Designing a nanobody against a Lymnaeoidea ubiquitin-like domain-containing protein

This site on a ubiquitin-like domain-containing protein from Lymnaeoidea mixes charged side chains, hydrophobic ones and exposed loop backbone. A binder has to cover the greasy parts while supplying partners for the polar groups it shields from water.

Target sequence: MMSGDAVRYCRIEFHCQINQRTISLHQADCGTLTRIMNLKKDLENVFGLPPDQQEWYIREIQLHNEQNLQYYGIKDNSGNRNPFKIFVKNR

Starting nanobody: QVQLQESGGGLVQPGGSLRLSCAASGSISSVNFVGWYRQPPGKQREWVATITNVGIEFYADSVKGRFAISRDNAKNTVYLQMNDLKPEDTAVYYCNAFDNGVDSWGQGTQVTVSS

All structures and binding changes here are computed, not measured. Numbering is sequential along each chain and follows no antibody scheme. Each mutant is made from the running best, initially the starting nanobody, and only substitutions from an improved mutant are carried forward.

The Asn53→Ser/Phe98→Gln/Asn100→Tyr mutant is predicted to associate less readily than the running best. In CDR2, serine loses the hydrogen bond to the backbone of target Gly73. In CDR3, glutamine adds a hydrogen bond to target Arg59, while tyrosine trades bonds to target Asn80 and Asn82 for contact with Asn77 and Phe84. The three effects cannot be separated here.

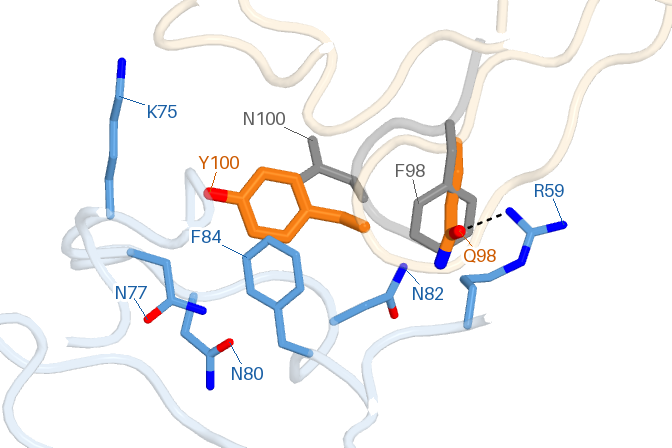
Asn100→Tyr and Phe98→Gln, with old side chains gray and new ones orange, beside target residues in blue, including Arg59, Asn77 and Phe84. Only one of the repeated predictions is pictured each time, with dashes for its possible hydrogen bonds; the text follows the consensus of the predictions, so the two can differ.

With Phe58→Ile/Phe98→Leu, modelled binding drops. The binder's Phe58, in CDR2, spans target Ile61 and Tyr72, whereas isoleucine reaches only Ile61. Binder Thr52 also loses Tyr72. Leucine keeps target Arg59 and adds Phe84, so the uncovered tyrosine is a plausible cost.

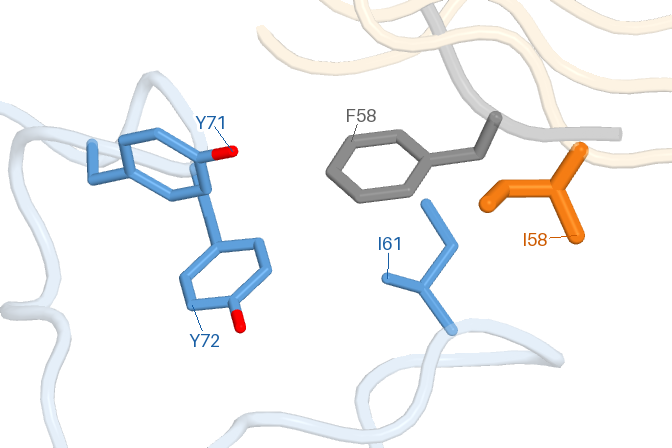
Phe58→Ile beside target Ile61, Tyr71 and Tyr72.

For Phe33→Ile/Ile56→Leu, the model expects binding to fall sharply. Beforehand, the CDR1 phenylalanine lies against target Ile58, Arg59 and Ile61, and the CDR2 isoleucine against target Tyr71. The mutant cannot be placed reliably on the target, leaving no new contacts to explain the result.

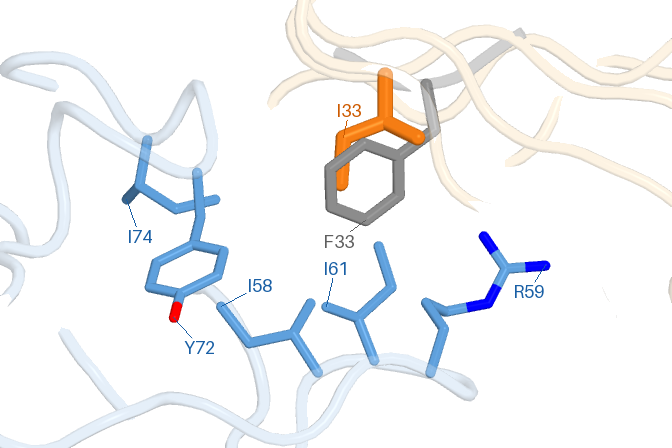
Phe33→Ile with target Ile58, Arg59, Ile61, Tyr72 and Ile74.

The Thr50→Pro/Phe58→Ser mutant falls far short of the running best in predicted binding. Proline keeps threonine's contact with target Ile61, but serine replaces the ring's packing on target Ile61 and Tyr72 with a hydrogen bond to the Glu60 backbone. The binder's framework Tyr37 also lets go of Glu60. Lost hydrophobic cover, or strain from proline in CDR2, could be responsible.

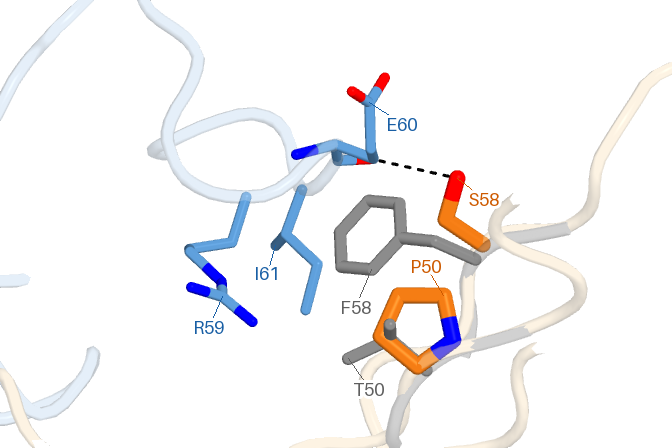
Phe58→Ser and Thr50→Pro near target Arg59, Glu60 and Ile61, with the old binder laid onto the new pose.

Asn32→Lys/Asn96→Trp greatly lowers predicted affinity. The CDR1 lysine retains target Phe84 and adds Ile74. The CDR3 tryptophan rests against target Arg59 where asparagine made a hydrogen bond, and binder Tyr37 loses its own bond to that arginine. Covering a charge while removing its polar partners is probably costly.

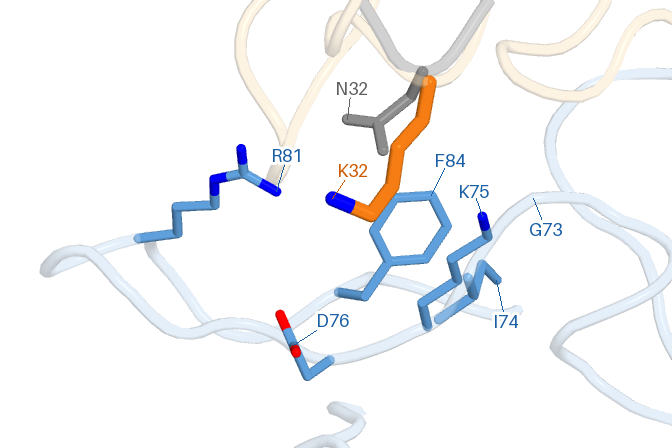
Asn32→Lys among target residues including Gly73, Ile74 and Phe84.

The Ser30→Asp/Gly101→Asn mutant is predicted to associate more readily than the running best. Neither original residue has a steady partner. Now the backbone of Asp30, in CDR1, hydrogen-bonds to target Lys75, and Asn101, in CDR3, bonds to the backbone of target Pro83. Binder Phe98 also gains target Phe84. Either substitution could supply the benefit, and both are carried forward.

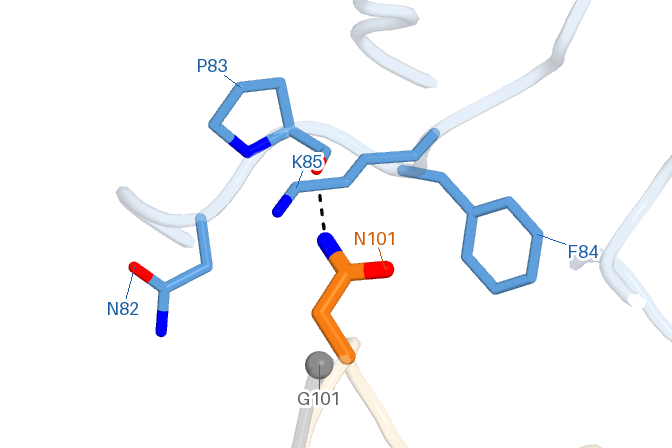
Gly101→Asn beside target Asn82, Pro83, Phe84 and Lys85.

With Asn53→Gly, computed binding drops. The asparagine sits against target Gly73 and hydrogen-bonds to its backbone, while glycine makes no lasting contact. As the only substitution, it suggests that an amide reaching this exposed backbone is useful, although glycine may also loosen CDR2.

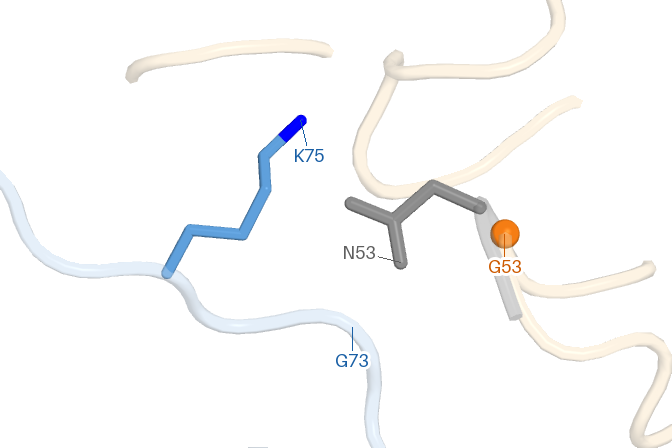
Asn53→Gly near target Gly73 and Lys75.

For Asn100→Tyr, the model expects binding to rise. In the running best, this asparagine only grazes the target. Tyrosine hydrogen-bonds to the backbone of target Asp76 and lies against Asp76, Asn77, Arg81 and Phe84. Binder Asn101 gains a bond to the backbone of target Lys85, though binder Asn96 loses its bond to Arg59. A ring with a polar tip seems to suit this loop, and it is kept. The earlier setback involving this substitution probably reflects its companions or the different background.

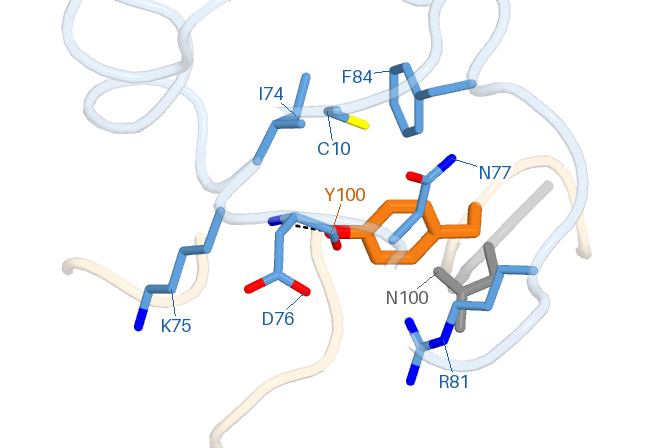
Asn100→Tyr among target residues including Asp76, Asn77, Arg81 and Phe84.

The Asn101→Gly mutant underperforms the running best in modelled binding. Reverting to glycine removes hydrogen bonds to the backbone of target Pro83 and Lys85, along with packing against Phe84 and Lys85. This isolates a contribution from the asparagine, which likely fastens CDR3 to the target's strand.

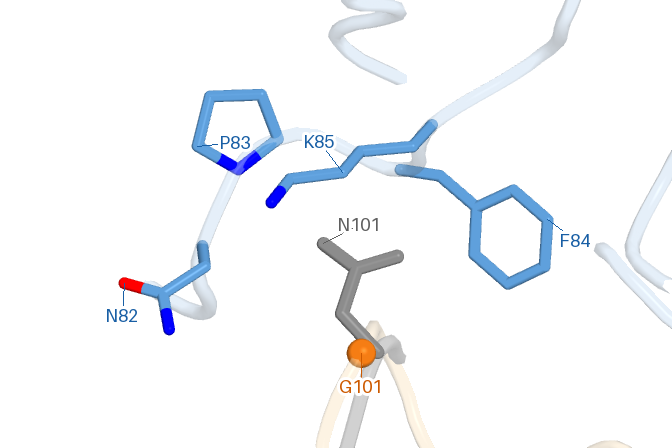
Asn101→Gly alongside target Pro83, Phe84 and Lys85.

Asp99→Glu/Tyr100→Phe/Asp103→Ser lowers predicted affinity. Binder position 99 hardly engages the target either way. Phenylalanine keeps target Asn77 and Phe84 but, lacking the hydroxyl, makes no bond to Asp76. Serine gives up the salt bridge to target Arg59. A new bridge from binder Asp30 to target Lys75 apparently cannot offset these CDR3 losses.

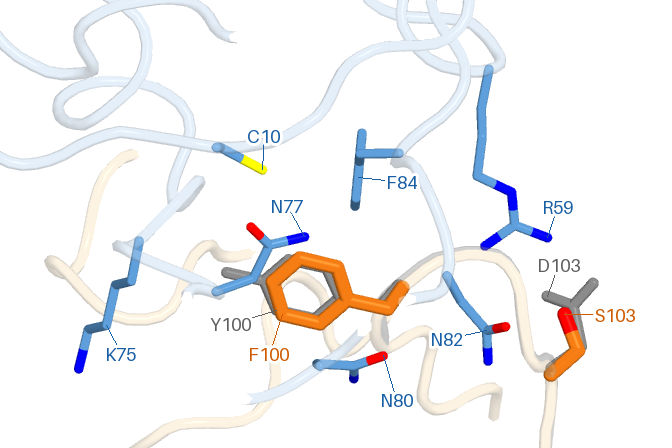
Tyr100→Phe and Asp103→Ser with target residues including Arg59, Asn77 and Phe84.

The Asn53→Leu/Ile56→Trp mutant is predicted to associate far less readily than the running best. Leucine touches target Gly73 and Lys75, but its side chain cannot hydrogen-bond to Gly73. Tryptophan meets target Tyr71, as isoleucine did, and binder Tyr100 shifts its bond from the backbone of target Asp76 to that of Lys75. The missing amide fits the other results at position 53, though tryptophan's bulk may contribute.

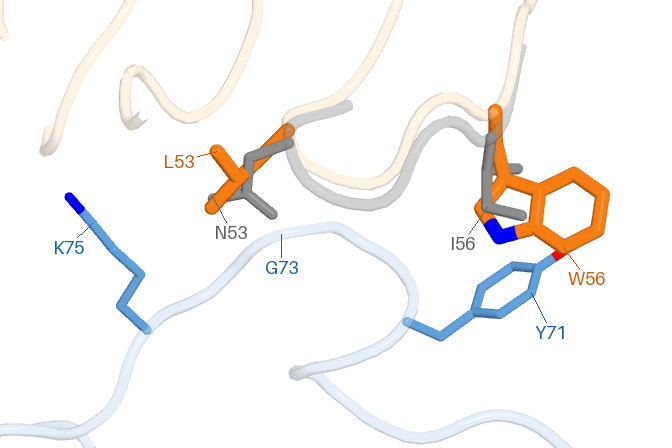
Asn53→Leu and Ile56→Trp beside target Tyr71, Gly73 and Lys75.

With Asp30→Glu/Asn101→Asp/Asp103→Glu, modelled binding declines. Glu30 forms a salt bridge with target Lys75, and Glu103 preserves the one with target Arg59. Asp101, however, leaves target Pro83, Phe84 and Lys85 for Asn82. A carboxylate cannot donate hydrogen bonds as an amide does, which may explain why it abandons that backbone.

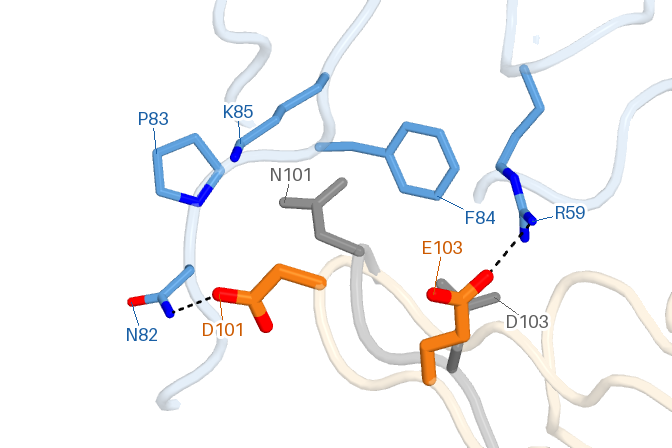
Asn101→Asp and Asp103→Glu near target Arg59 and Asn82 through Lys85.

For Tyr100→Phe/Asn101→Phe, the model expects binding to fall. Phe100 finds broad contact, including target Cys10, Pro83 and Phe84, while Phe101 moves to target Asn80 and Asn82. The bonds to the backbone of target Asp76, Pro83 and Lys85 all disappear. Added hydrophobic surface seems a poor exchange for them.

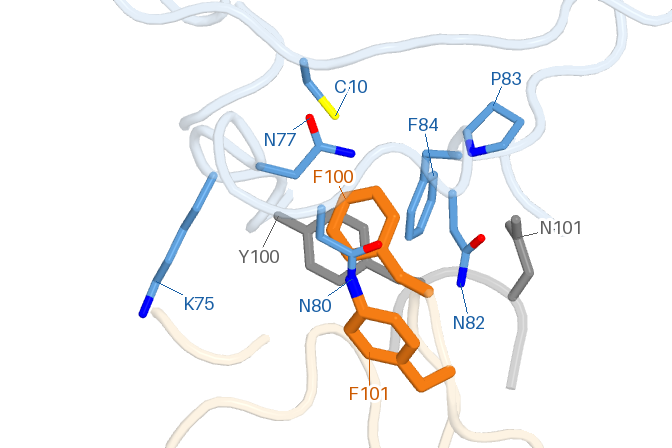
Tyr100→Phe and Asn101→Phe among target residues including Cys10, Asn82 and Phe84.

The Phe33→Leu/Ile56→Arg/Phe98→Tyr mutant outperforms the running best in predicted binding. Leucine only brushes target Ile58, Arg59 and Tyr72, a looser fit than the old ring's. Arginine keeps target Tyr71, tyrosine keeps target Arg59 and Phe84, and binder Asn32 regains Phe84. These modest shifts do not clearly explain the gain. All three substitutions are carried forward, with none individually credited.

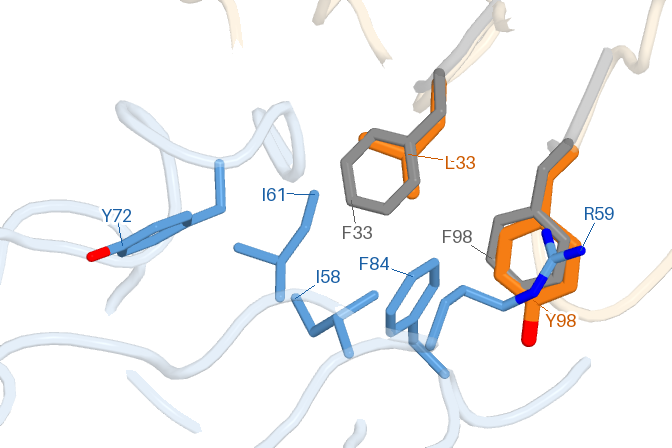
Phe33→Leu and Phe98→Tyr with target Ile58, Arg59, Ile61, Tyr72 and Phe84.

Asp30→Tyr/Asn32→Arg/Tyr98→Ser sharply lowers computed affinity. Tyr30 finds no stable partner, and Arg32 keeps target Phe84 but loses asparagine's bond to the Gly73 backbone. Ser98 hydrogen-bonds to target Arg59 without replacing the ring's packing on Arg59 and Phe84. Binder Tyr100 and Asn101 lose their bonds to target Asp76 and Pro83, suggesting that the disturbance spreads along CDR3.

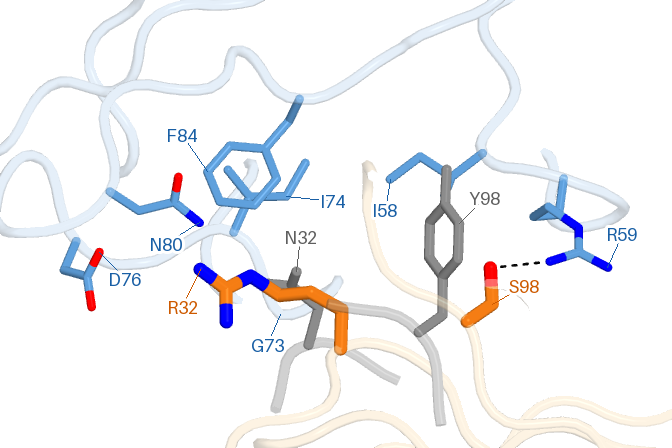
Asn32→Arg and Tyr98→Ser near target residues including Arg59, Gly73 and Phe84.

The Asn32→Leu/Tyr98→Lys mutant is expected to associate much less readily than the running best. Leucine lies against target Gly73, Ile74 and Phe84 but forfeits the bond to Gly73. Lysine loses target Phe84 and puts a positive charge beside Arg59, probably an unfavorable pairing. The CDR3 bonds to target Asp76 and Pro83 again vanish.

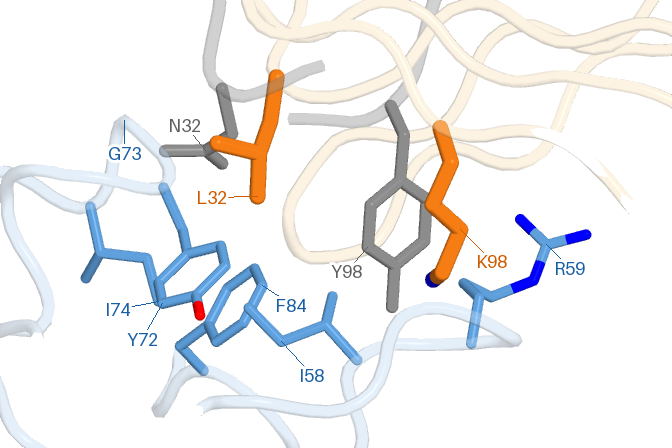
Asn32→Leu and Tyr98→Lys beside target residues including Arg59, Gly73, Ile74 and Phe84.

With Tyr98→Ala, modelled binding drops steeply. Alanine scarcely reaches target Arg59 and misses Phe84, and binder Asn101 stops packing against target Phe84 and Lys85. This lone substitution suggests that the ring both covers the target's flat guanidinium and phenyl groups and supports the neighboring part of CDR3.

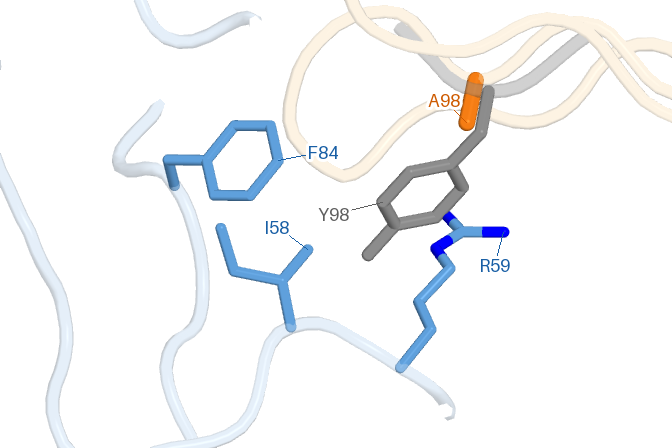
Tyr98→Ala with target Ile58, Arg59 and Phe84.

The overall best design carries Ser30→Asp/Phe33→Leu/Ile56→Arg/Phe98→Tyr/Asn100→Tyr/Gly101→Asn. It is predicted to bind far better than the start, through a confidently modelled interface.

Final sequence: QVQLQESGGGLVQPGGSLRLSCAASGSISDVNLVGWYRQPPGKQREWVATITNVGREFYADSVKGRFAISRDNAKNTVYLQMNDLKPEDTAVYYCNAYDYNVDSWGQGTQVTVSS

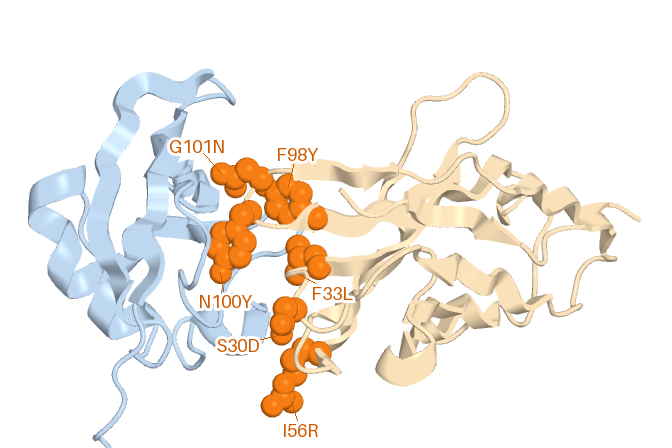
The whole final complex, with the target pale blue, the binder pale orange and side chains that differ from the start as orange spheres.

The predictions favor a binder that combines aromatic packing with hydrogen bonds to the target's exposed backbone. Single substitutions give the clearest support to an aromatic ring at binder position 98 against target Arg59 and Phe84, tyrosine at 100 reaching target Asp76, asparagine at 101 pairing with target Pro83 and Lys85, and asparagine at 53 bonding to target Gly73.

With less certainty, since the evidence comes from combined substitutions, they favor phenylalanine at binder position 58 over target Ile61 and Tyr72, asparagine at 32 beside target Gly73, and an acid at 103 opposite target Arg59, with binder Tyr37 left bonded to Arg59 and Glu60. They argue against giving up the rings at 58 and 98, crowding target Arg59 with tryptophan at 96 or lysine at 98, and replacing the backbone-binding side chains with purely hydrophobic ones, even when those touch more of the target.